# A minibinder on the strand, loop and terminal helix of an archaeal adenylate cyclase

The surface covered by this binder joined a β-strand, a nearby loop, and a helix that ran into a short C-terminal tail. It belonged to a class IV adenylate cyclase from Archaea, and the binder was a miniprotein of 71 residues. All structures and outcomes below were computed with a structural model and, though plausible, have not been checked by experiment.

Target sequence: MEVEIKAKIENRENVENKLRELGAIFVGEETEEDIYFQHPSRNFALTDEALRIRNGKVLTYKGPKVDKDTKSREEIEVNIENGNKMREILKKLGFVPVAKVRKIRRIYKIGEVTVSIDHLDLLGDFVEIECIGEYSSSRHKVFQLATLLELREFIRKSYLELLIEKIGRIKDQGL

Starting binder sequence: MSLEEYVEFLLKKLKKAKAEDEPDSDYDFKAKVKRDKDGNLIIYVYQYNPNDDPDDEKNWDFLFVEVYEPQ

This is the structural model for those sequences.
Amino acid sequence: MEVEIKAKIENRENVENKLRELGAIFVGEETEEDIYFQHPSRNFALTDEALRIRNGKVLTYKGPKVDKDTKSREEIEVNIENGNKMREILKKLGFVPVAKVRKIRRIYKIGEVTVSIDHLDLLGDFVEIECIGEYSSSRHKVFQLATLLELREFIRKSYLELLIEKIGRIKDQGL
Amino acid sequence: MSLEEYVEFLLKKLKKAKAEDEPDSDYDFKAKVKRDKDGNLIIYVYQYNPNDDPDDEKNWDFLFVEVYEPQ
Repeated sequence: MEVEIKAKIENRENVENKLRELGAIFVGEETEEDIYFQHPSRNFALTDEALRIRNGKVLTYKGPKVDKDTKSREEIEVNIENGNKMREILKKLGFVPVAKVRKIRRIYKIGEVTVSIDHLDLLGDFVEIECIGEYSSSRHKVFQLATLLELREFIRKSYLELLIEKIGRIKDQGL
Repeated sequence: MSLEEYVEFLLKKLKKAKAEDEPDSDYDFKAKVKRDKDGNLIIYVYQYNPNDDPDDEKNWDFLFVEVYEPQ
């Protein structure tokens, strides 16, 4: 099971410096383009589910969150050889694209824990801390690192949910 | 609000928010409306780089959809 938390950050360089001081290893930087799809008859916003194609190469299903303090969920992933054909299949089955979330992600590892420093247009900067393994032990490692990084503004919502909310606020400006 | 008025309103709000939040970024917004199998009007919103040909829809980068709800 993957345990994951997200926090809003104001000074990404400060968080990255703390990671280096803690001995974290910089893995790399990547751009992730996630196209999210809505099920034809199941309202994913109500069921707390997600389906996405990442970079045209990975199909991911995410199940409902498992606790109140994290954004941990069951994930089922499969590599796909042809993202365009996969989108065609989903379309034929009644799925529709609803949003694309693009982020620039810088990835660090410390022990069994992965830390991602993300930038997203319209949304700003975030950190995600994740650990795969036995739930209780993984949860402890994740929150311990969050304390060491002095993270304060924890966010349970996905980037998709944050984007949808941001667009809603933009439409309401000047009322 | 009519569909045309709502699309114009939506694009205007997005442009204003982008200019306020990300003044150094050089992208803009476009929209296209399609009807789904049930007759709903779906507004597709895109980002585009003004350095690209604005009439070439292949350069429009998908961002999100919205269902138009008639008034």

In the starting complex, the binder's third strand paired with the target strand at V98 and K100. The binder's first helix lay against the target's I170 and K171, and the loop after that helix faced the target's D121 and L122. Each mutant was made from the current lead, the best design up to that point, and compared with it. Every replacement was in the binder.

## The rim of the interface

The first mutant carried V67->T, at a position on the binder's third strand where valine made no lasting contact with the target. Predicted binding was improved, and this mutant became the current lead. Threonine made no lasting contact either, so the interface did not explain the gain. It kept the branched shape that suits a strand while adding a hydroxyl, and may have acted through the binder's own structure.

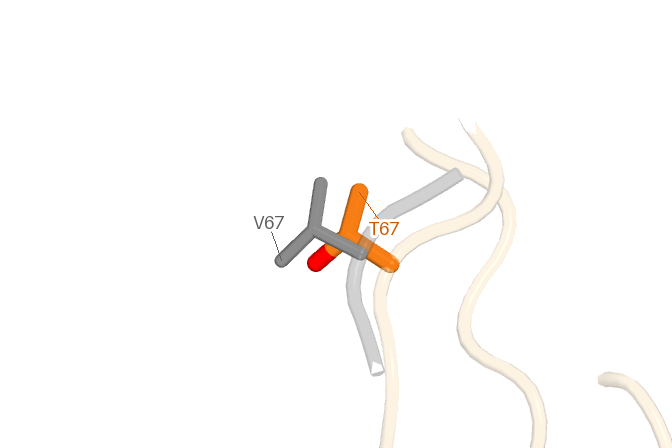
V67->T is shown with the old side chain in gray and the new one in orange; target residues, blue in the close-ups, were too distant to be drawn here. Throughout, dashed lines are the polar contacts of just the one model drawn; only those that persist from model to model count as bonds in the text.

F9->E replaced a ring on the binder's first helix that had rested on the target's last residue, L175. Predicted binding was essentially unchanged, and the replacement was not kept. Glutamate had no persistent partner, while the binder's K13 gained a contact with the target's G174. The ring's contact with the tail appeared to be dispensable in this setting.

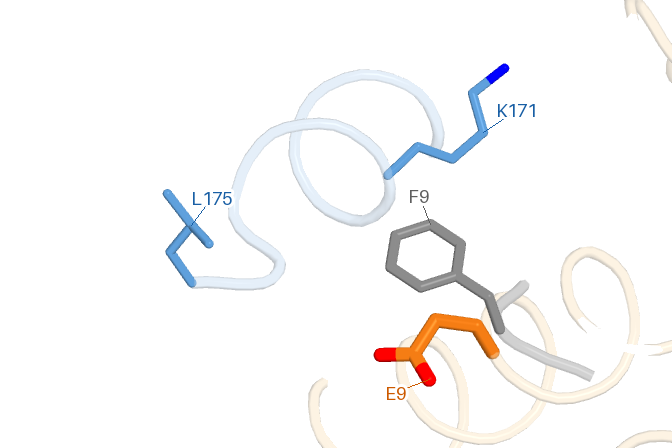
F9->E is shown with the target's K171 and L175.

## The paired strand and its surroundings

F62->I altered a third-strand residue that lay across the target's P97, V98, A99 and K100. The calculation disfavored it. Isoleucine still touched P97 through A99 and formed a backbone hydrogen bond with K100, but no longer packed against that lysine. The binder's L63 lost its own backbone bond to K100, and F64 lost contact with A99, although new contacts appeared at the target's D121 and L122. The smaller, branched side chain probably covered the strand less well and disturbed the pairing.

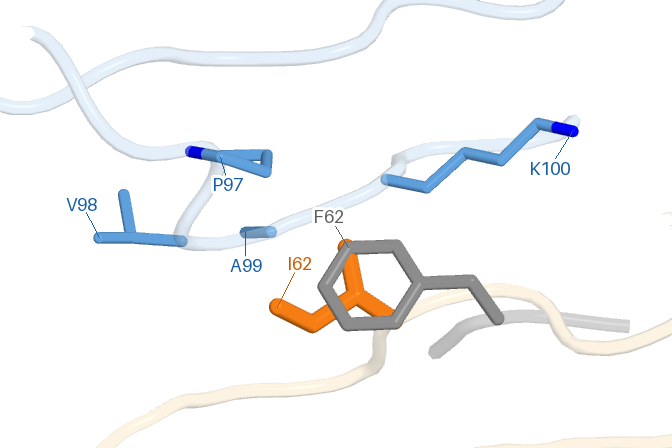
F62->I is shown against the target's P97, V98, A99 and K100.

Y27->F + F62->Y + L63->R combined one loop replacement with two in the strand. Y27 had rested on the target's D121, F62 had covered P97 through K100, and L63 had shared a backbone hydrogen bond with K100. Predicted binding was weaker. F27 and R63 preserved their predecessors' contacts, while Y62 hydrogen-bonded to the backbone of P97 and V98 but stopped packing on V98. Added polarity along the strand may have been costly, though no single replacement could be blamed.

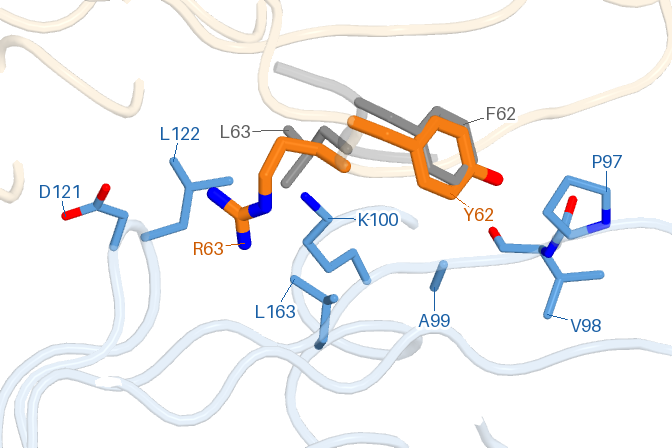
F62->Y + L63->R is shown with target residues including P97 through K100, L122 and L163.

In K13->L + Y27->R + D61->Q, all the original residues had partners on the target. K13 touched I170 and hydrogen-bonded to the backbone of Q173, and Y27 touched D121. D61 formed salt bridges with K100 and R102 while lying near the like-charged E33. This combination reduced predicted binding. L13 packed on I170 and G174 without the hydrogen bond, R27 found no stable partner, and Q61 only grazed K100. The binder's D21 also lost its salt bridge to the target's K166, although K18 gained one to D121. The net loss of polar pairing was a plausible cause.

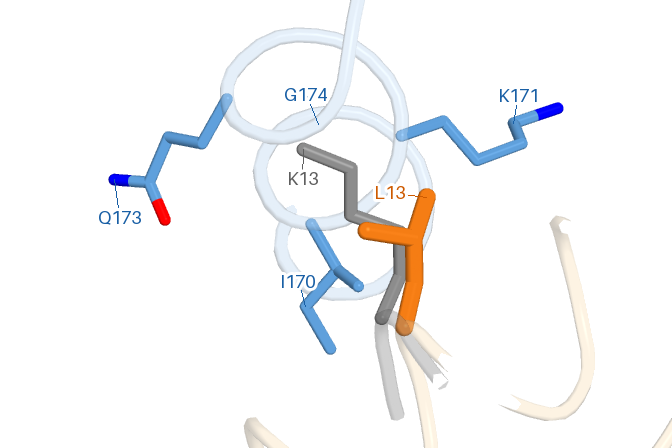
K13->L is shown near the target's I170, K171, Q173 and G174.

F9->L + L63->D + F64->L changed the helix residue touching the target's L175, the strand residue bonded to K100, and the ring that packed on both A99 and I167. Predicted binding was much weaker. The model could not place this binder with confidence, so no new contacts could be assigned. Shrinking a ring that bridged the target's strand and helix, while putting a charge next to it, may have undermined the center of the interface.

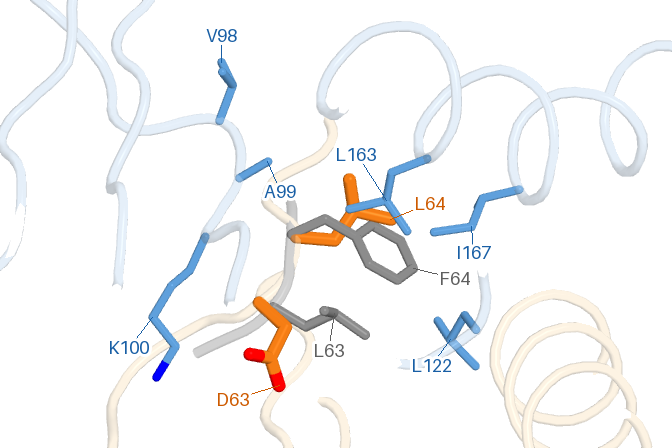
L63->D + F64->L is shown with target residues including A99, K100, L122, L163 and I167.

L63->N was tested alone, at the position whose backbone bonded to the target's K100. This mutant was disfavored by the calculation. Asparagine retained the bond, so the contacts offered no direct explanation. Arginine and aspartate here had also appeared in disfavored mutants, which suggested that a nonpolar side chain suited the site, perhaps because the target's L122 and L163 lay nearby.

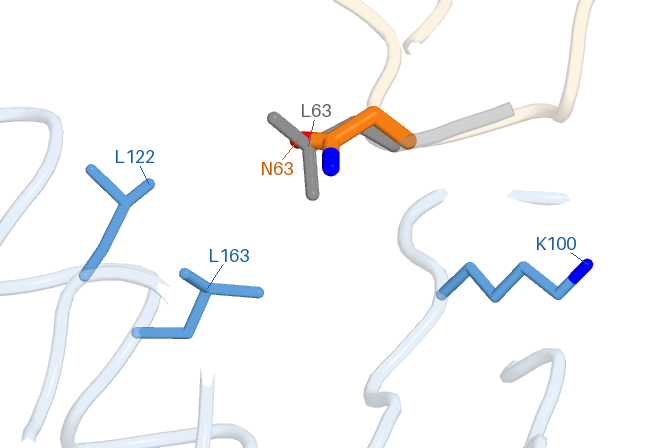
L63->N is shown with the target's K100, L122 and L163.

## The loop facing D121 and L122

E22->D + Q47->I + E66->Q involved the binder's loop and its second and third strands. E22 had pressed against the target's like-charged D121 and hydrogen-bonded to the backbone of L122. Q47 had hydrogen-bonded to D121, and E66 had formed a salt bridge with K171. Predicted binding was stronger, and the mutant became the current lead.

D22 kept the bond to L122, added one to H119, and packed on L122 and G124, while remaining near the charge of D121. I47 packed on D121, and Q66 touched K171 without a salt bridge. The binder's S25 and Y27 gained hydrogen bonds to H119 and the L122 backbone, respectively, as its helix gave up some contacts. The shorter acid may have let the loops fit more closely, but the gain belonged to the three replacements together.

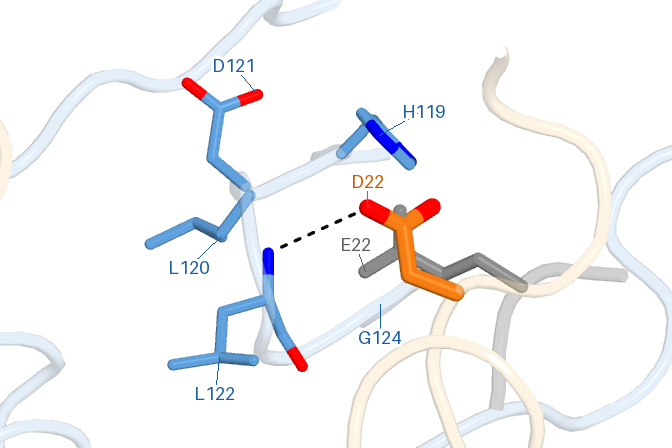
E22->D is shown with the old binder laid onto the new pose, beside the target's H119, D121, L122 and G124.

F9->E + Y27->K was made on this new background, where F9 touched the target's I170, Q173 and G174, and Y27 hydrogen-bonded to the backbone of L122. The calculation favored the pair, which was carried forward as the current lead. K27 packed on D121 and formed a salt bridge with it, despite lying near the target's positive R102. E9, L10 and K13 of the binder all reached L175, while the hydrogen bonds to H119 were lost. Since F9->E had earlier been neutral, the new salt bridge was the likelier source of the gain, although the background had changed.

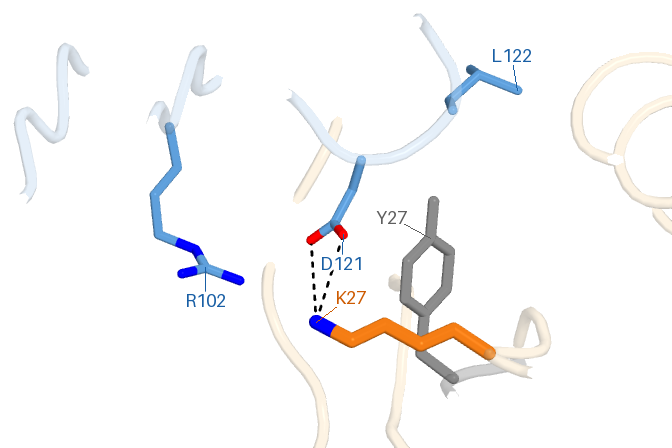
Y27->K is shown with the target's R102, D121 and L122.

K27->S then changed only the lysine that had paired with the target's D121 and lain near R102. Predicted binding was sharply reduced. Serine had no steady contact, and the binder's A17 and D21 lost hydrogen bonds to the target's K166 and K8. A new salt bridge from the binder's K18 to D121 evidently did not compensate. Both reach and charge probably mattered at position 27. Charge alone seemed insufficient, since arginine had failed to engage D121 in an earlier background.

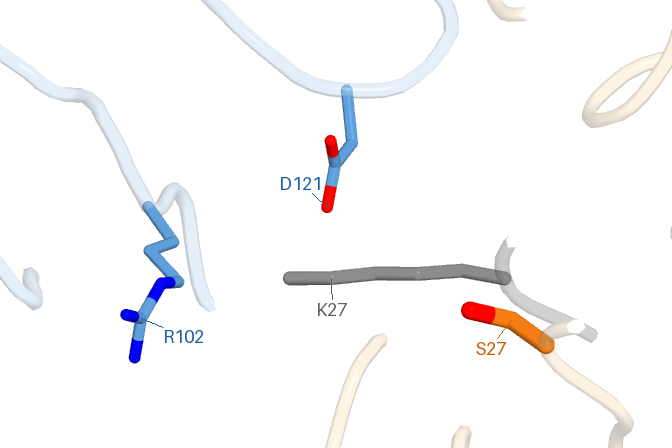
K27->S is shown with the target's R102 and D121.

## The strand at V98 and the helix against the tail

In Y6->L + K16->T + V65->K, the binder's Y6 had touched the target's L175, K16 had no regular partner, and V65 had both packed on V98 and paired with its backbone. The calculation strongly disfavored this mutant. L6 and K65 kept the old contacts, and T16 made none. The binder's A17 shifted its packing from I170 to K166, and E69 lost a salt bridge to the target's K171. These modest changes did not readily explain so large a loss.

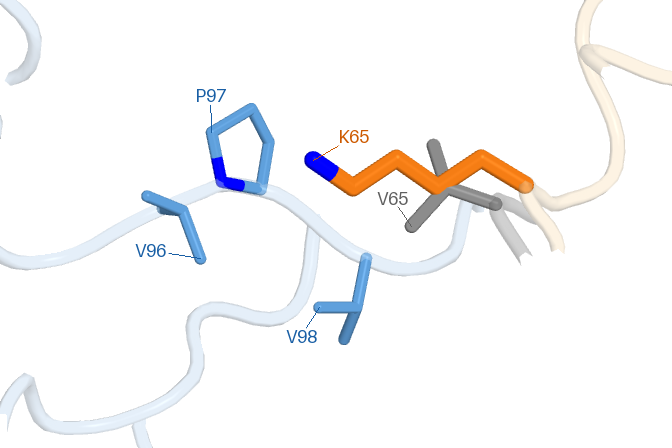
V65->K is shown beside the target's V96, P97 and V98.

P50->K + V65->K joined the same replacement opposite the target's V98 to one at a loop proline that had no lasting target contact. Predicted binding was far weaker. K50 found no partner, and K65 kept the backbone pairing while spreading over V96, P97 and V98. The binder shifted, pulling Y6, E9 and L10 off the target's L175 and bringing its own M1 against I170 and D172. Suspicion fell on the shared lysine, though losing proline could also have loosened the binder's loop.

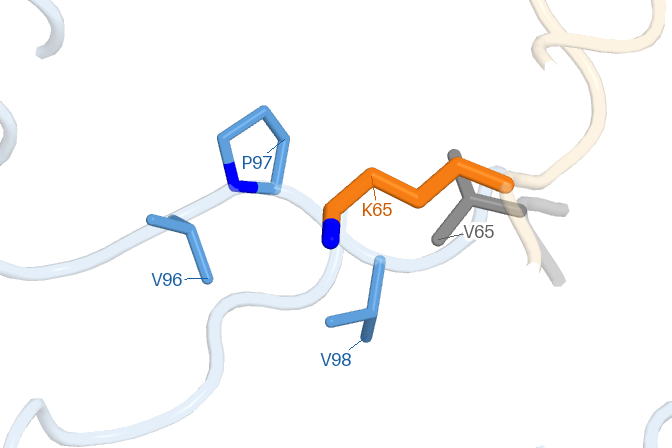
V65->K, from the mutant that also carried P50->K, is shown with the target's V96, P97 and V98.

Y6->L + V65->K changed just the tyrosine on the target's L175 and the valine on V98. A large reduction in predicted binding followed. L6 moved to I170, E9 and L10 lost L175, and K65 touched V96 and V98 with its backbone bond intact. Every mutant containing K65 had now fared much worse, although it was never tested alone. A long, charged side chain probably suited this nonpolar stretch less well than valine, which also favors strand geometry.

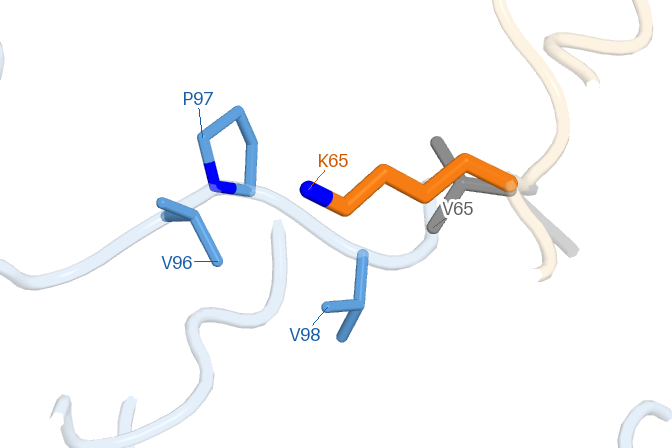
V65->K, from the mutant that also carried Y6->L, is shown with the target's V96, P97 and V98.

Y6->L + K16->T + Q66->E altered the tyrosine on the target's L175, the unpartnered helix lysine, and a glutamine that only brushed I167 and K171. Predicted binding was reduced. L6 stayed on L175 and T16 remained free. E66 packed on I167 and formed a salt bridge with K171, but the binder's E69 lost its own, so one ion pair merely replaced another. The loss was smaller than when the same helix replacements accompanied V65->K, further implicating that lysine.

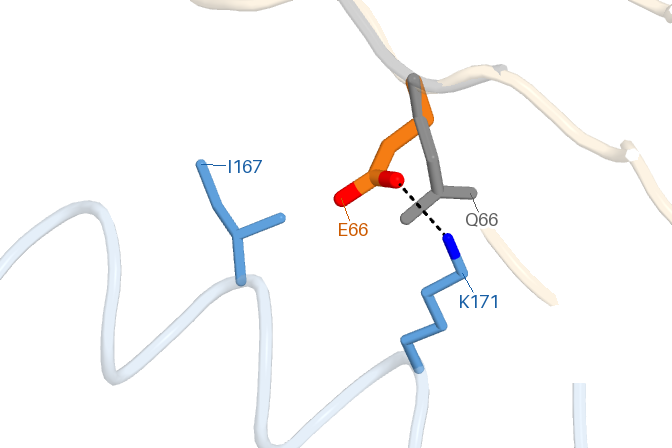
Q66->E is shown with the target's I167 and K171.

E9->M + F62->R + E69->K replaced the glutamate touching the target's L175, the ring covering P97 through K100, and the glutamate paired with K171. This mutant was heavily disfavored by the calculation. M9 touched Q173, neither R62 nor K69 held a steady contact, and the binder shifted, taking Y6 and L10 off L175. Removing the ring and placing positive charges where the target offered lysines were both plausible causes.

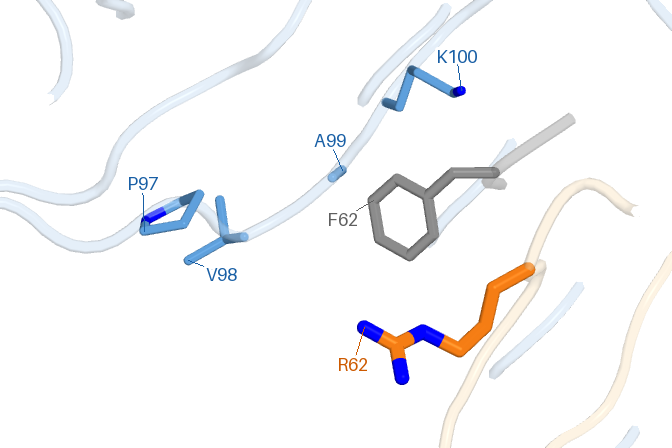
F62->R is shown with the target's P97, V98, A99 and K100.

Y6->V + L10->V + D22->S shortened two helix residues that touched the target's L175. It also removed the aspartate that sat near D121, bonded to the L122 backbone, and packed on L122 and G124. Predicted binding was much weaker. V10 still reached L175, but V6 did not. S22 hydrogen-bonded to the backbone of D121 and lost the packing on L122 and G124. Removing a like charge near D121 evidently did not offset these losses, and valine's poor fit in helices may have added to them.

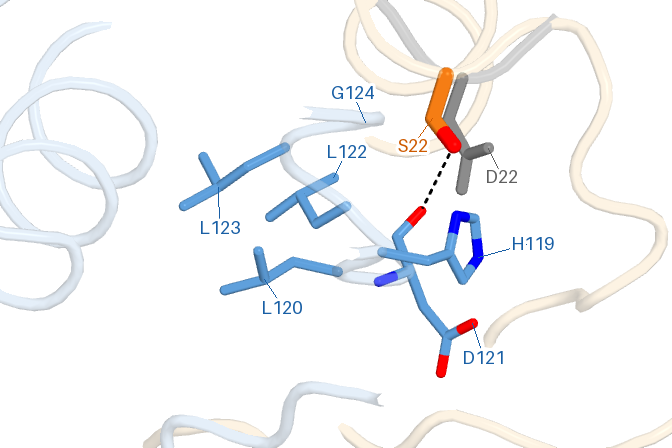
D22->S is shown beside the target segment from H119 to G124.

## What the target surface asks of a binder

The best design was the lead established by F9->E + Y27->K, which also carried V67->T and E22->D + Q47->I + E66->Q. Its interface was modelled with confidence, and its predicted binding was far stronger than that of the starting binder.

Final binder sequence: MSLEEYVEELLKKLKKAKAEDDPDSDKDFKAKVKRDKDGNLIIYVYIYNPNDDPDDEKNWDFLFVQTYEPQ

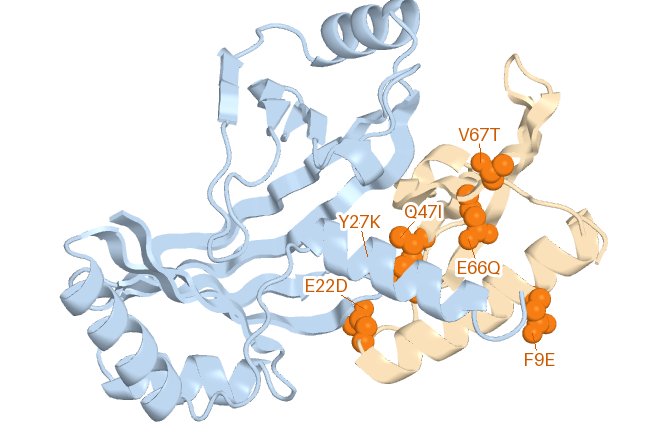
The whole final complex is shown with the target in pale blue, the binder in pale orange, and the side chains that differ from the start as orange spheres.

The predictions favored a largely nonpolar binder strand paired with the target's V98 and K100. Phenylalanine at 62 covered P97 through K100, and leucine at 63 was preferred to asparagine. Phenylalanine at 64 bridged A99 and I167, and valine at 65 rested on V98, though both were tested only in combinations. Acids at binder positions 21, 61 and 69 met the target's K166, K100 and K171.

At the target's loop, the calculation favored lysine at binder position 27 reaching D121, accompanied by aspartate at 22 against L122 and G124 and isoleucine at 47. Along the binder's helix, Y6, L10, K13, L14 and A17 covered the target's I170 and L175, while position 9 tolerated glutamate.

The changes to avoid, according to the predictions, were a short side chain at 27, loss of the phenylalanine at 62, and polar or charged residues at 63 and probably 65. Mutants that shortened Y6 were also disfavored, though always in company with other replacements. Intact backbone pairing was not enough to preserve predicted binding when the side chains along the strand were changed.